The target is a CheY-like chemotaxis protein from Rhabdobacter roseus, and the sequence used here may be only one domain of it. Proteins of this family are response regulators, which typically switch state when an aspartate is phosphorylated.

Target sequence: MMKLQVLLVDDDPVMIVLHKALVTRAALSAEPLVCVNGAEALEVVCQQDDGATVFLILLDINMPVMNGWEFLAAIQEVPVQARIRVCVVTSSIDQSDREQAQTFPQVIGFLTKPLSRHALENLKQHDTLRAFFTDSPA

The binder is a minibinder, a single small chain of 79 residues built mostly of helices.

Starting binder sequence: SKKSKKSKKKAKKILRELLSGVGSPNFIKKLKKELKGMSIDEMRDLYEAILEFDDEEYLRPKIIVLRILMEKIEEKENQ

Predicted structure:
């Protein structure tokens, strides 16, 4: 049975606190993992890959050590990439950044900071994620 | 609790002021001065009240206040 692990990847402590609360309140994840750069995120997905976990990564682009573009490039080289889904979360409204993000097969969304509950609830409806959030029949 | 209600009322007032003024330098200066007079526990209570305020229209004001509060709490912890 496949399970979902959410990663919040952002170096801004204010965004981390805000987005962790939103992720929990939107019922996207009760226990999201926090990474402060792309290198930490890469380590988590590689070390915690058990073949049965899908990783949903809410990925900031502008980070020290390994930025979001470098992270996206790095995951192309690892076997877990098939179970990675990325939603880019950035302060940039630049159309060229949106277009660049879309060139990566794992990218399923592009959202601006700060996230809203509405944006997270819409993300749950994505075809590759919806099965993790199915309501029980009455 | 009475303490939680006081912090929630203050949070709503601050967020409302920021929303109407959208990063007004005069209001931010006033806010920083007010926070200097608060104890670390009062600031932590205010921080939690701001974080729990979930009206999406106030997301930008929340970011501003949370950033200021985190800075001021850190300053008092290092004294």

The site on the target combines two surfaces. One is a largely nonpolar helical face made of the target's P13, V14, M15, V17, L18, A21 and L22, with the charged target residue R25 at its edge. The other is a loop, the target's P114, L115 and S116, leading into R117 and H118. The target's D12 adds a negative charge beside the first helix. In the starting model, the binder's helix 3 brings Y47 and L51 to the target's V17, its helix 4 lays L59, I63, L66, R67 and M70 along the nonpolar face and P114, and its loop residues D54 and E56 reach R117 and its neighbors.

The structures are computed, and so is every effect on binding: each comes from an interface score, not from an experiment. Each round tests one or more mutations on the baseline, the best design so far, and a variant predicted to bind better becomes the next baseline.

Round 1 is L59A, near the start of the binder's helix 4. The binder with L59A is predicted to outbind the baseline, so A59 is carried forward. L59 rests against the target's P114, while the much smaller A59 only grazes it. The contacts therefore don't explain the gain. What they do show is that the modelled interface tolerates losing this nonpolar bulk.

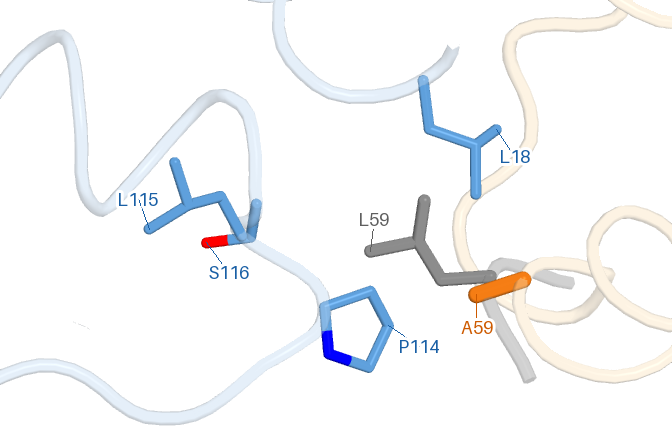
L59A in close-up, with the old side chain gray, the new one orange, and the target's L18, P114, L115 and S116 blue. Throughout, dashed lines are the polar contacts of just the one model drawn; the text counts only contacts that most of the models share.

Round 2 is R67Y, farther along helix 4. For the R67Y variant, we'd expect binding to be far weaker than the baseline's, and R67 stays. In the baseline, R67 forms a salt bridge with the target's D12 and also lies against the target's V14. With Y67, the model can't settle on a dependable placement at the site. A likely reason is charge: tyrosine is aromatic but neutral, so it can't replace arginine's ionic pairing with D12.

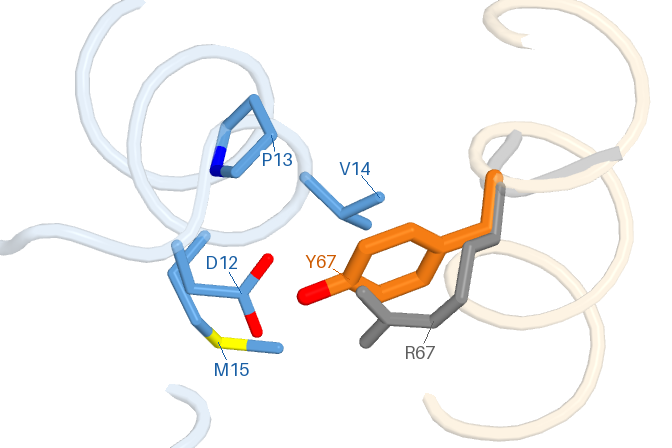
R67Y, laid onto the earlier design's pose, beside the target's D12, P13, V14 and M15.

Round 3 joins V22A, in helix 1, with K62Q, in helix 4. Carrying V22A/K62Q, the binder is predicted to be far improved in binding over the baseline, and both mutations are kept. Position 22 has no lasting contact with the target before or after. Position 62 touches the target's L18 only lightly, as lysine or as glutamine. The one recorded gain is next door, where A59 now sits firmly against the target's P114. That is little to account for so large an effect, and the pair can't be split into separate contributions.

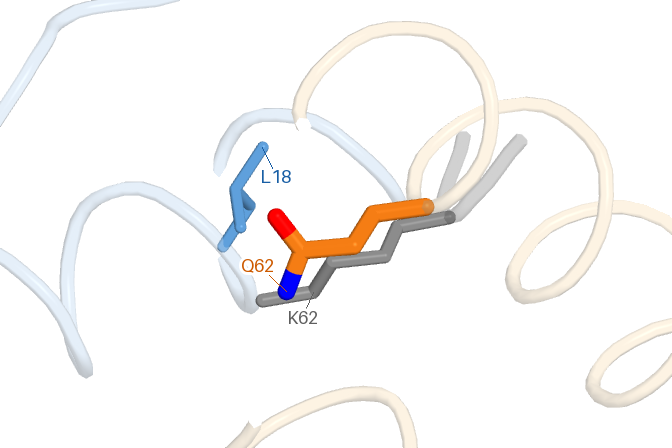
K62Q in helix 4, near the target's L18.

Round 4 joins Y47N, in helix 3, with A59L, which restores the leucine replaced in round 1. From what the model says, Y47N/A59L likely diminishes binding by a wide margin, and the baseline stands. Y47 has a light contact with the target's V17, and N47 has none that lasts. L59 meets the target's P114, just as A59 does, while L51 loses its contact with the target's A21. Asparagine is smaller and more polar than tyrosine, which may suit nonpolar V17 poorly, but the two mutations can't be judged apart.

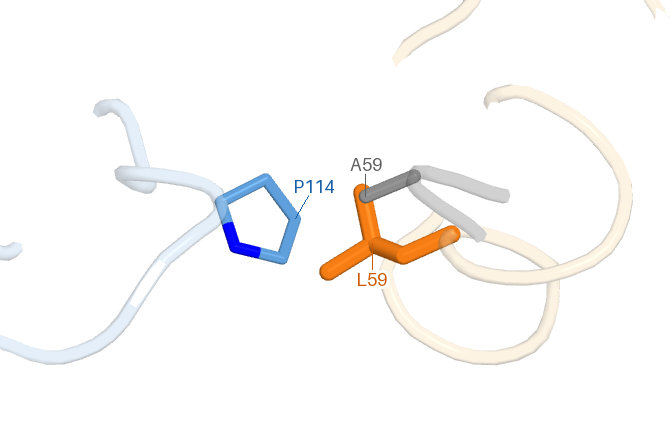
A59L in helix 4, facing the target's P114.

Round 5 is L51A, in the middle of the binder's helix 3. As a variant of the baseline, L51A is predicted to be a far weaker binder of the target, so L51 remains. L51 nestles against the target's V17 and A21, and its backbone hydrogen-bonds to the target's R25. A51 keeps only the V17 contact. Y47 and Q62 pick up contacts with the target's V17 and L18, while A59 loses P114. Alanine probably offers too little nonpolar surface here, and the neighbors' gains don't appear to make up for it.

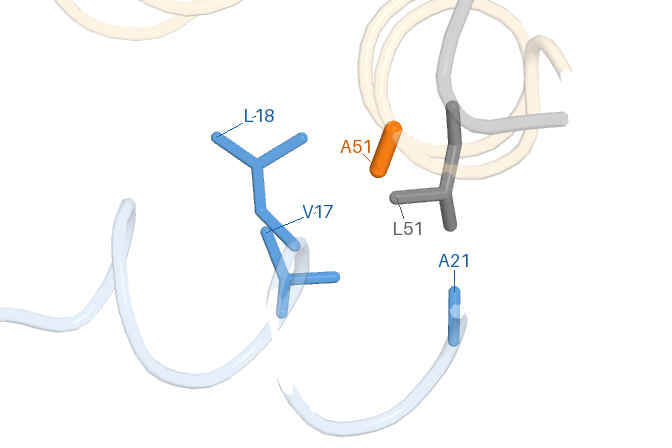
L51A in helix 3, with the target's V17, L18 and A21.

Round 6 is E56R, in the loop between helices 3 and 4. This entry is predicted to be a large regression from the baseline, and E56 is retained. E56 sits against the target's S116, close to R117. With R56, the model gives no binding arrangement that can be trusted. The mutation swaps a negative side chain for a positive one, and repulsion from the target's own R117 is a plausible cause.

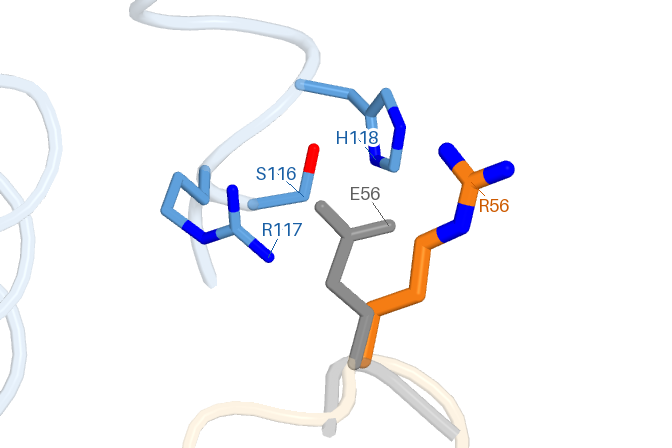
E56R, laid onto the earlier design's pose, near the target's S116, R117 and H118.

Round 7 returns to that loop position with E56D and adds L66M, in helix 4. The binder with E56D/L66M is predicted to outbind the baseline, and both mutations move forward. D56 still meets the target's S116 and keeps the negative charge. L66 touches the target's V14, whereas M66 reaches V14, V17 and L18. The backbone of F53 also gains a hydrogen bond to the target's R25. Methionine's longer, flexible nonpolar side chain fits with the wider contact, though the gain belongs to the pair.

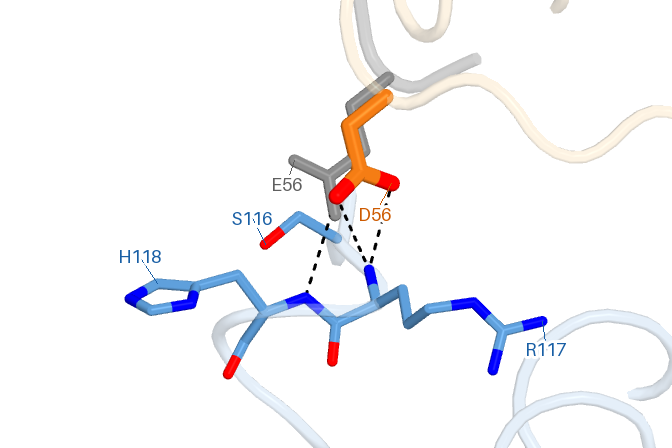
E56D in the binder's loop, with the target's S116, R117 and H118.

Round 8 joins L51F, in helix 3, with M66L, which undoes one of the mutations just adopted. For the L51F/M66L variant, we'd expect binding to be far weaker than the baseline's, so L51 and M66 stay. In the baseline, L51 covers the target's V17 and A21 and has its backbone bond to R25, while M66 spans V14, V17 and L18. The variant has no reliable modelled pose, so its new contacts can't be read. Phenylalanine is bulkier than leucine and may not fit the same space, but the result can't be assigned to either mutation.

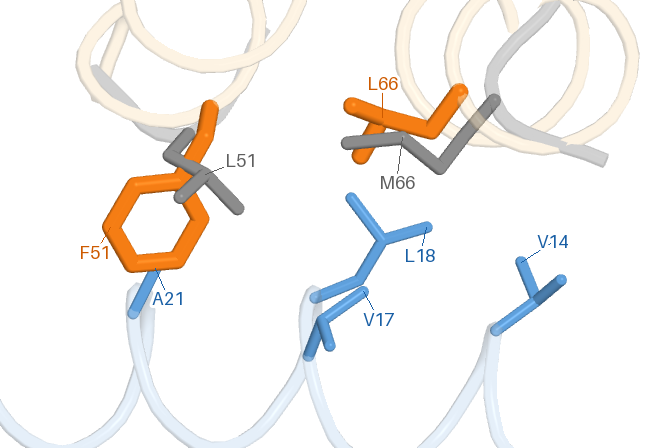
L51F and M66L, laid onto the earlier design's pose, around the target's V14, V17, L18 and A21.

Round 9 joins Y47R with I50M, both in helix 3. Carrying Y47R/I50M, the binder is predicted to be severely impaired in binding relative to the baseline, which is unchanged. Position 47 makes slight contact with the target's V17 before and after, and position 50 does the same with the target's L18. The visible loss is at M66, which no longer reaches V17. Placing a positive charge beside nonpolar V17 may be unfavorable, but I50M could also contribute.

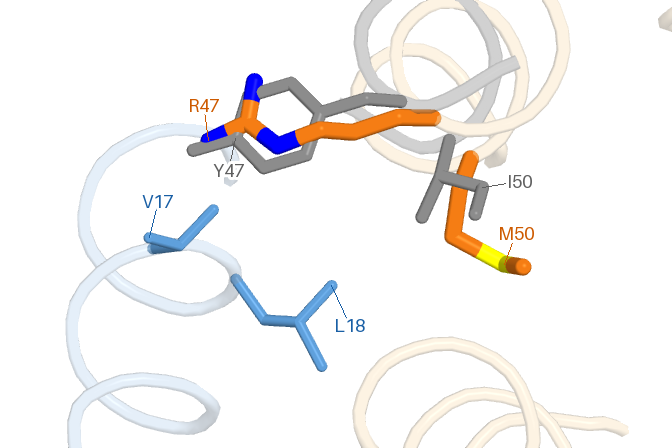
Y47R and I50M in helix 3, with the target's V17 and L18.

Round 10 is K32R, in the binder's helix 2. From what the model says, K32R likely has almost no effect on binding, and the baseline keeps K32. Neither side chain has a lasting contact with the target. The mutation also preserves the positive charge, so a near-neutral prediction is unsurprising.

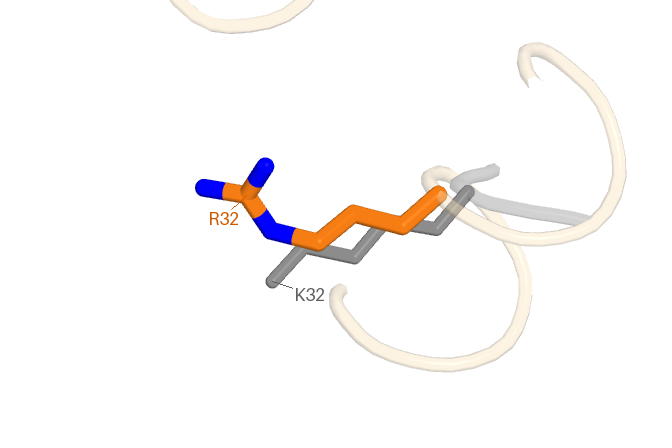
K32R in helix 2, where no target residue is close enough to be drawn.

Round 11 is I63V, in helix 4. As a variant of the baseline, I63V is predicted to be a stronger binder of the target, and V63 joins the design. Isoleucine and valine both touch the target's M15, L18 and P114, while A59 gives up its contact with P114. Valine is slightly smaller but just as nonpolar, which explains why the contacts survive. They don't show why binding should improve.

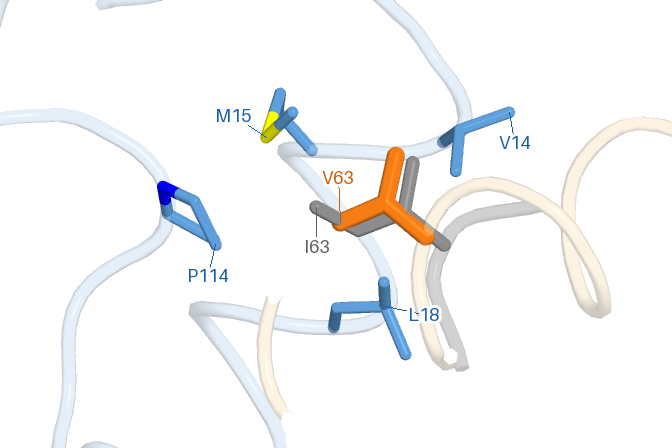
I63V in helix 4, with the target's V14, M15, L18 and P114.

Round 12 tries L51A again, now on the updated baseline. This entry is predicted to be a large regression from the baseline, and L51 stays once more. A51 keeps the backbone hydrogen bond to the target's R25 but loses the side-chain contacts with V17 and A21. Y47 gains V17, A59 gains P114, and the backbone of E52 bonds to R25. Against that, R60 loses P114, V63 loses L18, and M70 loses V17. Since the backbone bond survives, the missing nonpolar bulk is the likelier problem.

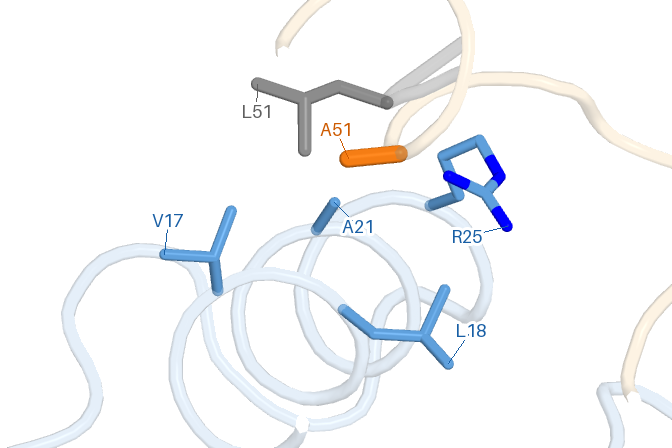
L51A on the updated baseline, with the target's V17, L18, A21 and R25.

Round 13 is E57K, in the loop before helix 4. The binder with E57K is predicted to bind about as well as the baseline, and E57 is left in place. The mutation reverses a charge, yet neither side chain has a lasting contact with the target. That distance probably explains why the change matters so little.

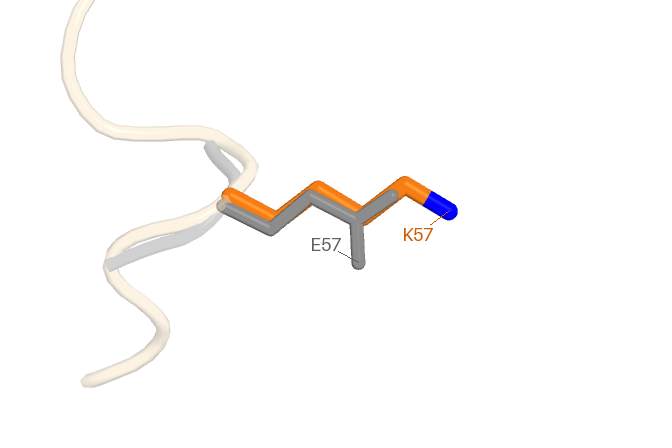
E57K in the loop, where no target residue is close enough to be drawn.

Round 14 joins L51A, in helix 3, with A59L, in helix 4. For the L51A/A59L variant, we'd expect binding to be weaker than the baseline's, so neither mutation is adopted. A51 only brushes the target's V17, L18, A21 and R25. L59 meets P114 and S116, where A59 has just faint contact with P114 and L115. E52 gains a salt bridge and a backbone hydrogen bond to R25, and Y47 gains V17, but R60, V63 and M70 lose the same contacts as in round 12. The predicted loss is smaller than with L51A alone, a hint that L59 may partly compensate.

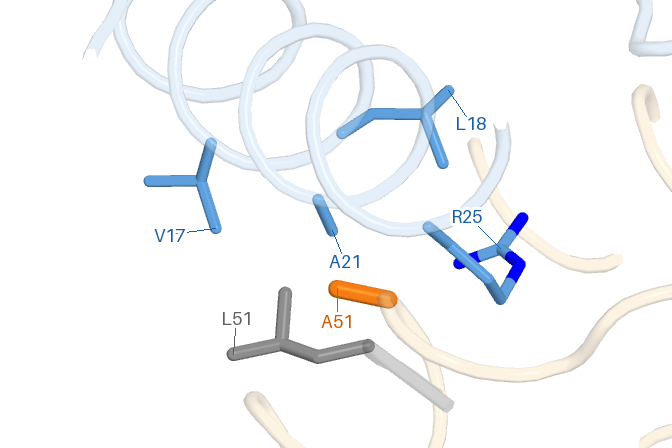
L51A, tested together with A59L, near the target's V17, L18, A21 and R25.

Round 15 is D54G, in the loop after helix 3. Carrying D54G, the binder is predicted to be impaired in binding relative to the baseline, which keeps D54. D54 forms a salt bridge with the target's R117 and also contacts R25, while G54 has only a faint touch on R25. Elsewhere, L51 loses A21, F53 loses its backbone bond to R25, and D56 trades its S116 contact for a backbone-to-backbone bond with R117. E57 and Y58 gain contacts with S116 and L18. Glycine has no charged side chain to pair with R117, which probably accounts for much of the loss.

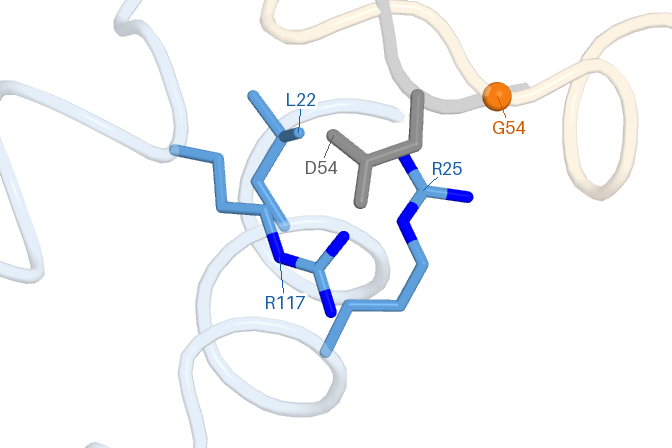
D54G in the loop, with the target's L22, R25 and R117.

Round 16 joins R44K and L51A, both in helix 3. From what the model says, R44K/L51A likely diminishes binding by a wide margin, and the baseline holds. Position 44 has no lasting contact with the target, as arginine or as lysine, and its positive charge is preserved. A51 again leaves only weak contacts with V17, L18, A21 and R25. Y47 gains V17 and A59 gains P114, while V63 loses L18 and M70 loses V17. The outcome resembles that of L51A alone, so the lost leucine is the likelier cause.

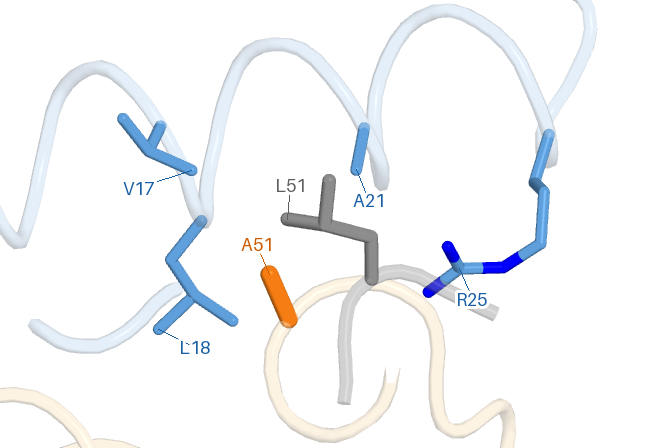
L51A, tested together with R44K, near the target's V17, L18, A21 and R25.

Round 17 is M66A, in helix 4. As a variant of the baseline, M66A is predicted to be a weaker binder of the target, so M66 is kept. M66 spans the target's V14, V17 and L18, while A66 reaches only L18. M70 also loses its contact with the target's P13. The short alanine side chain probably can't cover this nonpolar patch.

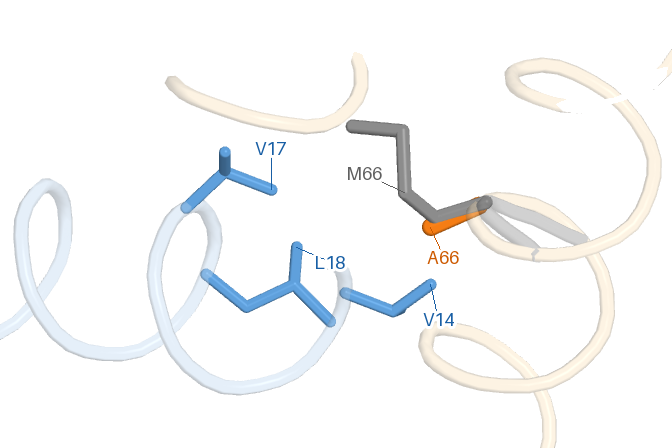
M66A in helix 4, with the target's V14, V17 and L18.

The best design overall is therefore the baseline set in round 11. It carries V22A, E56D, L59A, K62Q, I63V and L66M, and is predicted to bind far better than the starting binder.

Best binder sequence: SKKSKKSKKKAKKILRELLSGAGSPNFIKKLKKELKGMSIDEMRDLYEAILEFDDDEYARPQVIVMRILMEKIEEKENQ

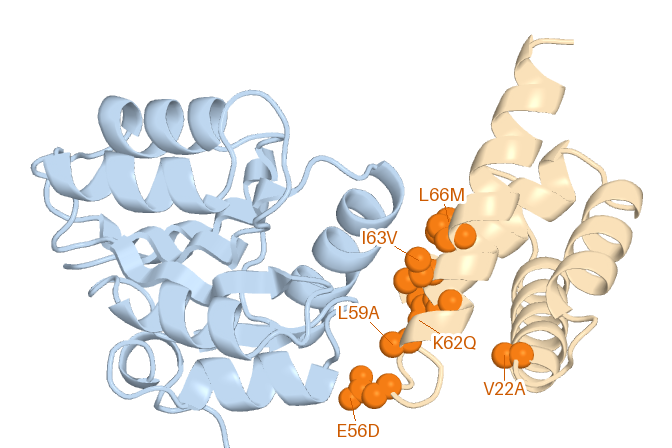
The whole complex, with the target pale blue, the binder pale orange, and the side chains that differ from the starting design shown as orange spheres.

Taken together, the predictions favor a binder that covers the target's helical face with well-sized nonpolar side chains and places charges at its edges. Position 51 wants leucine, set against the target's V17 and A21: alanine is predicted to be worse every time, alone or in company, and phenylalanine fails in a pair that leaves its own share uncertain. Position 66 favors a long nonpolar side chain. Alanine alone weakens the prediction, while methionine's edge over leucine rests on paired mutations. At position 63, valine is favored over isoleucine against M15, L18 and P114. M70 and R60 also contact the target in the best model, at P13, V14 and V17 and at P114 respectively, but neither was mutated, so their importance is untested.

The charges need the correct sign. R67 pairs with the target's D12, and neutral tyrosine is a poor substitute. D54 pairs with the target's R117, and glycine gives that up. Position 56 favors an acid near S116, R117 and H118, where arginine is strongly disfavored; aspartate's advantage over glutamate is unproven because it arrived with L66M.

Some lessons are looser. Alanine is favored over leucine at position 59 when tested alone, though leucine may help when L51 is missing. Asparagine and arginine at position 47 both appear in strongly disfavored pairs, so keeping Y47 near V17 is the cautious choice. Q62 and A22 come as a pair whose large predicted benefit the contacts don't explain. Positions 32 and 57, away from the target, appear tolerant of the changes tried. Overall, the predictions advise against trimming the nonpolar contacts at 51 and 66, removing the charges at 54 and 67, or placing a positive charge at 56.